# A minibinder for 3-dehydroquinate dehydratase from Thermocladium, edit by edit

The target is 3-dehydroquinate dehydratase from Thermocladium.

Target sequence: MDAPLIVCPVPVRSPSHPVEAVDGCDLMELRLDYLRSGHLEAIMESRGLPAVVTIRDPREGGVHPLAEEEKAALLERALGLGFMVDAEMEFLSRHPLGPGGVIASRHVLGRRASWRVLGGDYARASSLGYPIYKAAAGEGDVPLLSRLLLMAGGGRVGGTRVAAMVLGSKAARAALAMLGSALLYCSVGEPTAAGQLSLGECLGLVEFMRGLR

Starting binder: DDDDFEEELEELLKIAKKEVSSKDFKDLKAAVKEIRKVTKDPKILIKFMKYLIKLVEADDKDPDKKPDKPKS

Computed backbone of the complex, before any changes:
Amino acid sequence: MDAPLIVCPVPVRSPSHPVEAVDGCDLMELRLDYLRSGHLEAIMESRGLPAVVTIRDPREGGVHPLAEEEKAALLERALGLGFMVDAEMEFLSRHPLGPGGVIASRHVLGRRASWRVLGGDYARASSLGYPIYKAAAGEGDVPLLSRLLLMAGGGRVGGTRVAAMVLGSKAARAALAMLGSALLYCSVGEPTAAGQLSLGECLGLVEFMRGLR
Amino acid sequence: DDDDFEEELEELLKIAKKEVSSKDFKDLKAAVKEIRKVTKDPKILIKFMKYLIKLVEADDKDPDKKPDKPKS
């Protein structure tokens, strides 16, 4: 079973202080929703960093709102500079991007997920050519996320790969990585989501997975 | 591959129930159940269970960890 890519989120609170690569992180994630302004400066200051640019919608767990037209322009610029971007399925339905370099995402907060939504999202992301469909849901939805990973072949077959995680459970996050999630989110300081493994814990999990071979 | 594996798994679950919070025990059981759907190698399941207990036990003992109210 191939190990996931390690993604290390950073809450970006200053547009002029560049985010640096961290040893062990395959990608940094620039959480620009922590900024009230200066998003373009932050993107420009981070050029060359292997990273995902994310302006998380507050309705899906983000901090500060941003007008959708401005977000679209910023994410288009980030793609043009060679970053990957994370954009919500709802946002993408109104503001298409990519498809190259796009992580199309869904965060189901405060309610149970449904297969109609997650399976439908995956089918749509696949038909549109997004390289990754990312689903995050609550602890009660582990079986549904597992089903999504198994249906998609754990991202081994061409087309759209699946990244799946639960909010609030380190054990479940570890299990979903074992089941073939394409991405594993790992804190390098301040966690950006409940139940995130630390980078050290993620590196330990990847090493554990390699030892099973 | 036999009933000895099931006994070892049961014993590990008893240990985990004593060592971790009720919520984390529930999460650990759910995680193991999902892995059992894809692997039939009992050695892998036992190794993964031991790994999960260690992971969750360390998290429960983190002095900075308190359930926080969700941020909107």

Every structure here was modelled, and whether an edit helped, hurt or did nothing for binding was likewise judged by computation, not by measurement.

## Trial 1: Lys47Glu/Asp59Arg

The first parent was the starting design. Both edits fell on the binder's third helix and reversed a charge. Lys47 had rested against the target's Phe208, while Asp59 had lain against the target's Lys170 and formed a salt bridge with it.

The double edit was far inferior to the parent by the score, so the starting design remained the parent. The model no longer placed the binder on the target with any confidence, which leaves no new contacts to read. A likely contributor is charge: Arg59 would bring a positive group to a spot where the target already has one, Lys170. The two edits were not separated, so Glu47 may share the blame.

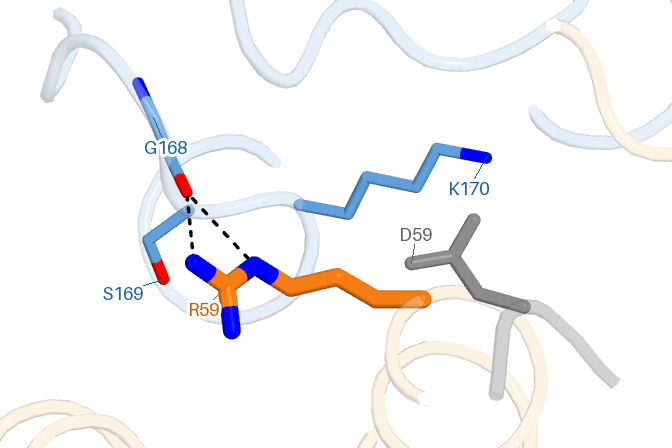
Close-up of Asp59Arg with the target's Gly168, Ser169 and Lys170; the old side chain is gray, the new one orange and the target's residues blue. These views use one predicted model apiece and draw its polar contacts as dashes; some don't hold up in repeat predictions, and the text doesn't count them.

## Trial 2: Glu34Leu/Val38Lys/Asp59Ser/Lys61Arg

Two of these edits were on the binder's second helix. Glu34 had touched the target's Val142, Pro143 and Ser146, with a hydrogen bond to Ser146, and Val38 had sat against the target's Leu150 and Leu179. Asp59 had its salt bridge to the target's Lys170. Lys61, in the loop after helix 3, had no lasting contact.

The calculation disfavored the combination, and the parent was kept. Leu34 retained only the contact with Val142, Lys38 touched the target's Met1 and Leu179, Ser59 still hydrogen-bonded to Lys170, and Arg61 found nothing. The binder's Asp27 also lost its packing against the target's Ser169. Leucine cannot replace glutamate's hydrogen bond to Ser146, which may explain part of the drop, though four edits moved together.

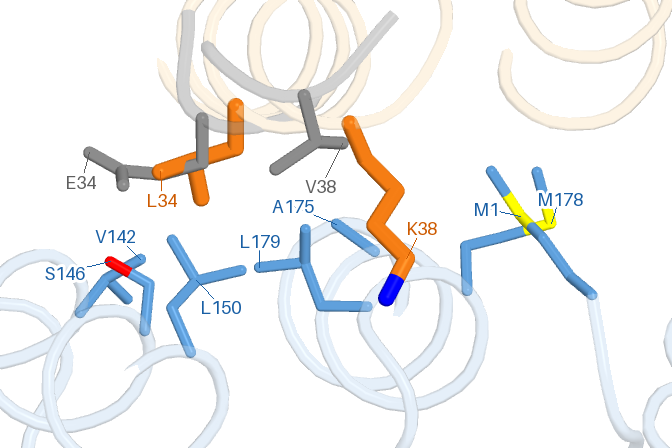
Close-up of Glu34Leu and Val38Lys with the target's Met1, Val142, Ser146, Leu150, Ala175, Met178 and Leu179.

## Trial 3: Leu28Ile

This single edit, on helix 2, exchanged one greasy side chain for another of the same size but a different shape. Leu28 had only grazed the target's Ala171.

Ile28 outperformed Leu28 in silico, and the design carrying it became the new parent. Its contact with Ala171 was as slight as before, so the contacts do not explain the gain.

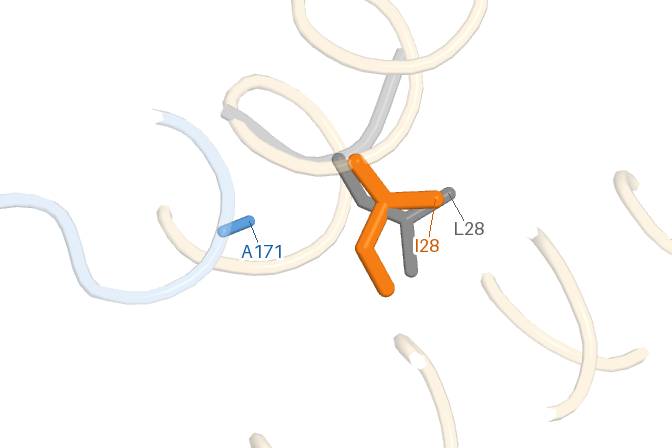
Close-up of Leu28Ile with the target's Ala171.

## Trial 4: Glu34Ser/Tyr51His

Glu34 was edited again, this time to a small polar residue, together with Tyr51 on helix 3. In the parent, Glu34 made the contacts described in trial 2. Tyr51 lay against the target's Leu205 and Phe208, and its side chain hydrogen-bonded to the backbone of Leu205.

The pair was predicted to destabilize the complex strongly, and the parent stayed in place. The binder settled in a shifted pose. Ser34 now touched the target's Leu179 instead of its former partners, and His51 kept Leu205 and Phe208 but not the hydrogen bond. Elsewhere, the binder's Ala31 and Ile35 gave up contacts with the target's Ala171, Ala175 and Met178, while its Lys23, Ile28 and Val56 gained some. The shorter Ser34 probably could not reach what Glu34 had reached, but the trial does not tell the two edits apart.

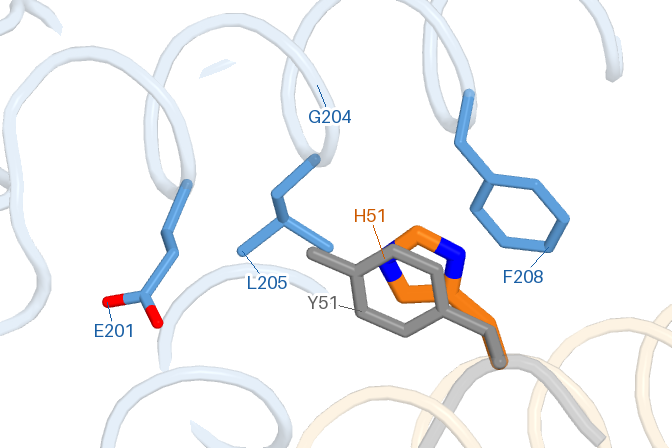
Close-up of Tyr51His with the target's Glu201, Gly204, Leu205 and Phe208.

## Trial 5: Ala30Leu/Tyr51Phe

Ala30, on helix 2, had no steady contact with the target. Tyr51 was still packed on the target's Leu205 and Phe208 and hydrogen-bonded to the backbone of Leu205. The edit to phenylalanine removed the hydroxyl group and kept the ring.

The calculation favored the pair, and both edits were carried into the new parent. In a somewhat shifted pose, Leu30 reached the target's Val142, and Phe51 packed on Gly204 as well as Leu205 and Phe208. Glu34 lost its packing on Ser146, and Asp59 moved away from the like-charged Glu201 of the target. Added nonpolar contact probably outweighed the lost hydrogen bond, although neither edit was tested alone.

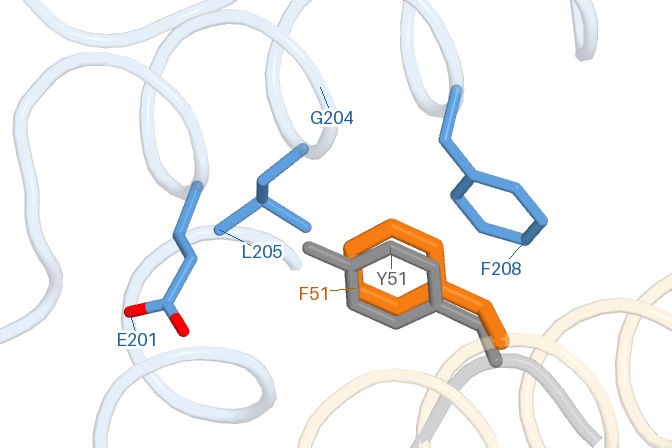
Close-up of Tyr51Phe with the target's Glu201, Gly204, Leu205 and Phe208.

## Trial 6: Asp68Tyr/Lys71Arg

These edits were in the binder's C-terminal tail. Asp68 had no steady contact. Lys71 had packed on the target's Met165 and Leu167, with the like-charged Arg173 nearby.

By the score the design was level with its parent, which was retained. The pose shifted: Tyr68 lay across the target's Pro191, Thr192, Ala193 and Ala194, and Arg71 moved to Val63. Asp59 again came near the target's Glu201, a repulsive pairing that may have offset some of the new contact.

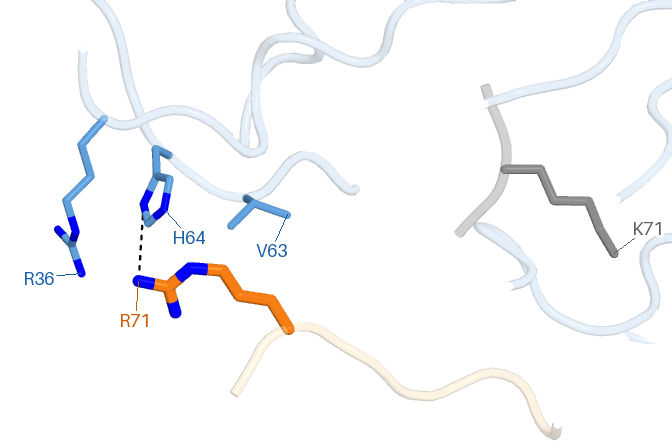
Close-up of Lys71Arg, the old binder laid onto the new pose, with the target's Arg36, Val63 and His64.

## Trial 7: Leu30Ile/Leu55Glu/Asp68Glu/Lys69Arg

Leu30 had touched the target's Val142. Leu55, on helix 3, had packed on the target's Lys170 and Glu201. In the tail, Asp68 touched nothing steadily and Lys69 only brushed Thr192.

The combination was predicted to diminish binding severely, and the parent was unchanged. Ile30 still met Val142, while Glu68 and Arg69 had no steady contact. Glu55 now sat close to the target's Glu201, and the pose shifted. Two negative charges facing each other are a plausible cause, but the other three edits were never ruled out.

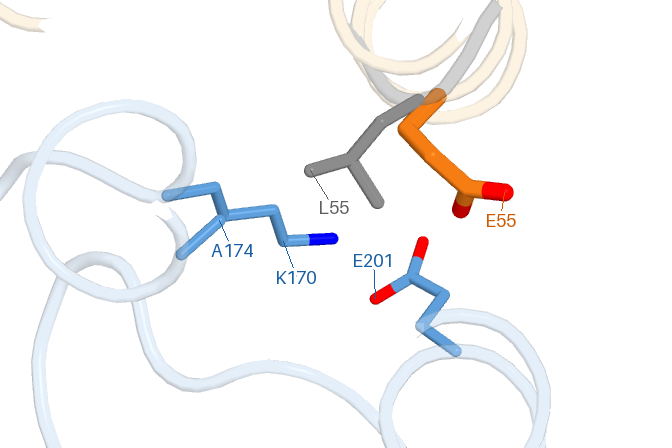
Close-up of Leu55Glu with the target's Lys170, Ala174 and Glu201.

## Trial 8: Asp59Ser

Here position 59 was edited alone. Asp59 had packed on the target's Lys170 and paired with it in a salt bridge.

The change neither boosted nor diminished predicted binding, and the parent was kept. Ser59 gave up the charge but formed a hydrogen bond to Lys170. That remaining polar contact may be enough here.

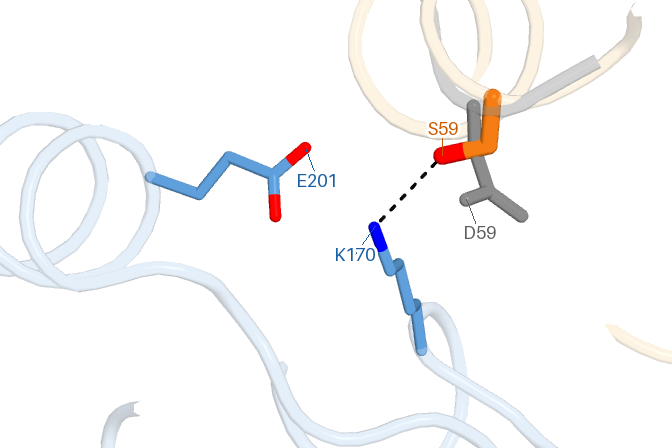
Close-up of Asp59Ser with the target's Lys170 and Glu201.

## Trial 9: Ile44Leu/Asp59Thr

Ile44, on helix 3, had packed on the target's Leu212. Asp59 held the same salt bridge to Lys170.

The calculation put this design on a par with its parent, which stayed. Leu44 still packed on Leu212, and Thr59 both packed on Lys170 and hydrogen-bonded to it. Each new side chain kept its predecessor's partner, a likely reason for the even result.

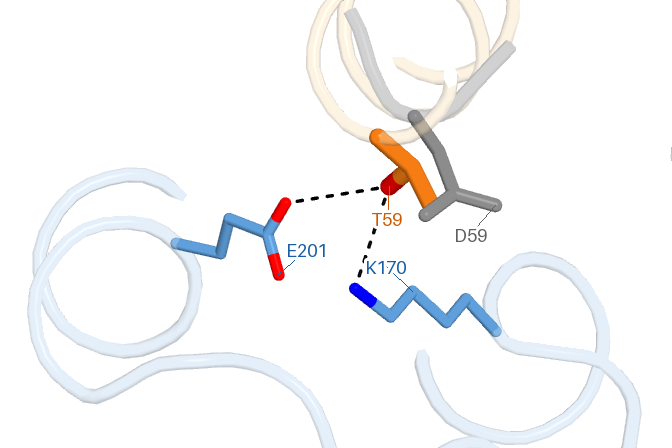
Close-up of Asp59Thr with the target's Lys170 and Glu201.

## Trial 10: Pro70Ile

Pro70 sits in the C-terminal tail and had no steady contact with the target.

Ile70 was neither superior nor inferior by the score, so the parent stood. The new side chain did gain a contact, with the target's Gly61. Glycine has no side chain to offer, so there may have been little to win.

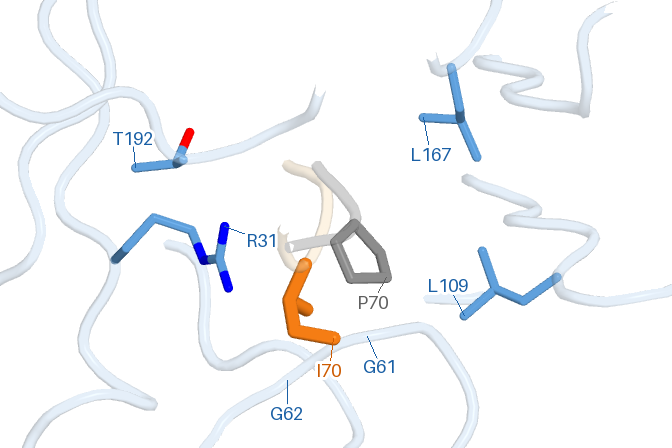
Close-up of Pro70Ile with the target's Arg31, Gly61, Gly62, Leu109, Leu167 and Thr192.

## Trial 11: Asp1Asn/Ile35Val/Val38Ala/Asp59Ser

Asp1, at the binder's N-terminus, touched nothing steadily. On helix 2, Ile35 had packed on the target's Ala175, Met178 and Leu179, and Val38 on its Leu150 and Leu179. Asp59 still had its salt bridge to Lys170.

The four edits together were predicted to stabilize the complex relative to the parent, and all were carried forward in a new one. Val35 kept Ala175 and Met178, Ala38 came only marginally near Leu150 and Leu179, and Asn1 stayed free. Ser59 packed on Lys170 and hydrogen-bonded to both Lys170 and Glu201, while Glu34 packed on Ser146 again. The smaller side chains at 35 and 38 may have eased the fit. Asp59Ser alone had made no difference in trial 8, so it is unlikely to account for the gain by itself.

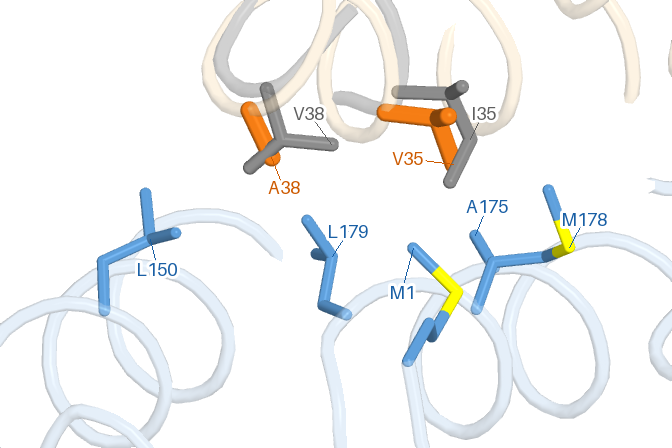
Close-up of Ile35Val and Val38Ala with the target's Met1, Leu150, Ala175, Met178 and Leu179.

## Trial 12: Asp41Asn/Pro70Lys

Asp41, in the loop between helices 2 and 3, had no steady contact. In this parent, the backbone of Pro70 hydrogen-bonded to the target's Arg31.

The pair matched the parent in silico, and the parent was retained. The pose shifted, and neither Asn41 nor Lys70 held a steady contact. The lost backbone hydrogen bond apparently counted for little in the prediction.

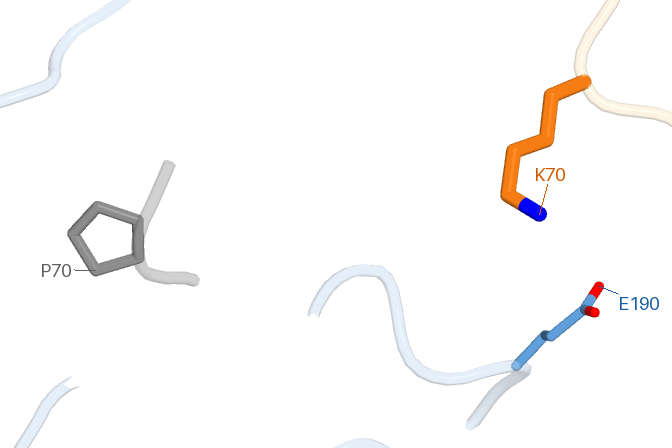
Close-up of Pro70Lys, the old binder laid onto the new pose, with the target's Glu190.

## Trial 13: Val20Thr

Val20 lies in the loop before helix 2, without a steady target contact.

Predicted binding was essentially unchanged, and the parent stayed. Thr20 did not touch the target steadily either, which fits the flat result.

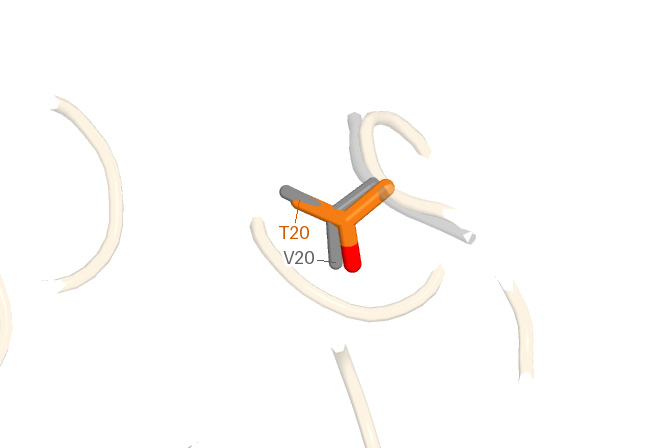
Close-up of Val20Thr, with no target residue close enough to be drawn.

## Trial 14: Asp62Ala/Ser72Gln

Asp62, in the loop after helix 3, was free of the target. Ser72, the last residue, was well connected: it hydrogen-bonded to the target's Glu29, its backbone did so to His107 and Lys134, and it packed on Tyr185.

The score could not separate this design from its parent, which was kept. Neither Ala62 nor Gln72 had a steady contact. The tail's polar contacts may therefore add little to predicted binding, however numerous they look.

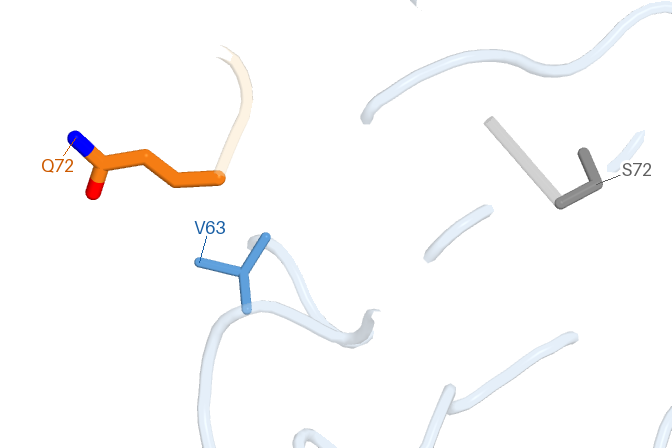
Close-up of Ser72Gln, the old binder laid onto the new pose, with the target's Val63.

## Trial 15: Pro67Lys

Pro67, also in the tail, had no steady contact with the target.

The calculation favored neither version, and the parent remained. Lys67 made no steady contact, though the pose shifted. With nothing gained or lost at this position, an even result is unsurprising.

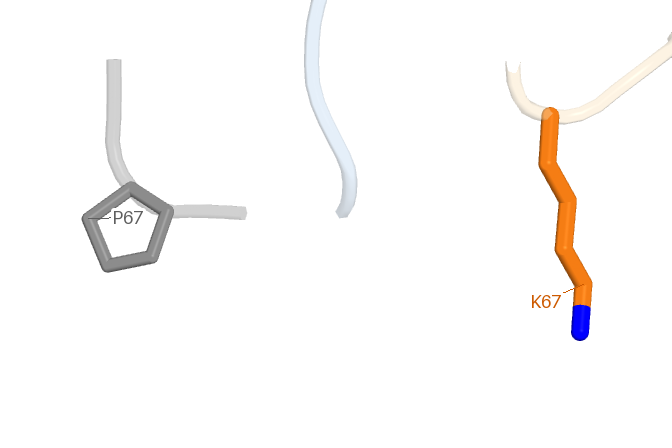
Close-up of Pro67Lys, the old binder laid onto the new pose, with no target residue close enough to be drawn.

## Trial 16: Asp41Asn

This edit from trial 12 was repeated alone. Asp41 was still clear of the target.

Asn41 performed like Asp41 in silico, so the parent stood. It too had no steady contact, and removing a charge this far from the target would be expected to matter little.

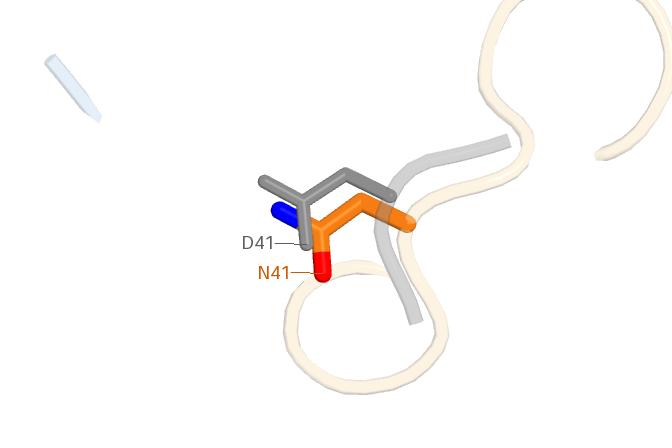
Close-up of Asp41Asn, with no target residue close enough to be drawn.

## The final design

The best design was the one from trial 11, carrying Asp1Asn, Leu28Ile, Ala30Leu, Ile35Val, Val38Ala, Tyr51Phe and Asp59Ser. It was far superior to the starting design by the score, and its interface was modelled with confidence.

Final binder: NDDDFEEELEELLKIAKKEVSSKDFKDIKLAVKEVRKATKDPKILIKFMKFLIKLVEASDKDPDKKPDKPKS

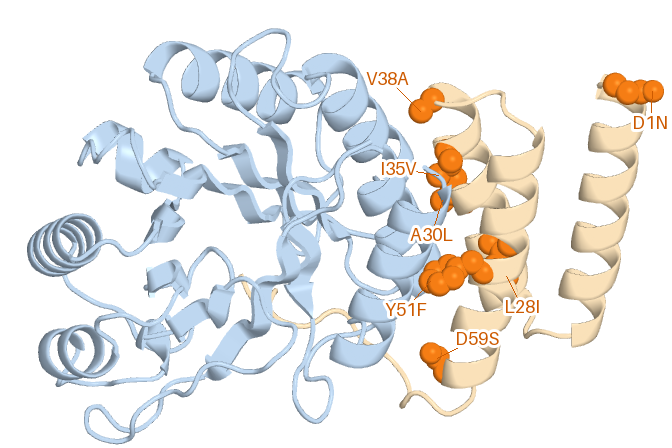
The whole final complex, with the target pale blue, the binder pale orange and the side chains that differ from the start shown as orange spheres.

## What this target wants from a binder

The predictions favor a binder that works through helices 2 and 3. On helix 3, position 51 suits a flat aromatic ring against the target's Leu205 and Phe208: phenylalanine appeared in a favored pair, histidine in a disfavored one. Position 55 suits leucine, and an acid there risks repulsion from Glu201. Position 44 accepts isoleucine or leucine against Leu212. Phe48 and Leu52 also pack on the target, but were never edited.

On helix 2, leucine at 30 can reach Val142, and modest nonpolar residues at 35 and 38 came with a gain, while lysine at 38 came with a loss. Isoleucine at 28 is the one improvement seen in isolation, for reasons the contacts do not show. Glutamate at 34 looks worth keeping for Ser146, since both replacements appeared in disfavored combinations, though neither was tested alone.

Near Lys170, position 59 tolerates aspartate, serine or threonine; arginine is best avoided. Lysine at 47 is the safer choice over glutamate, with the same doubt, because those two changes were tried only together. Lys23 forms a salt bridge with Glu139 and was not tested.

The loops and tail offer less. Edits at 20, 41, 67 and 70 made no predicted difference, even where contacts came or went, so the predictions favor spending effort on the two helices first.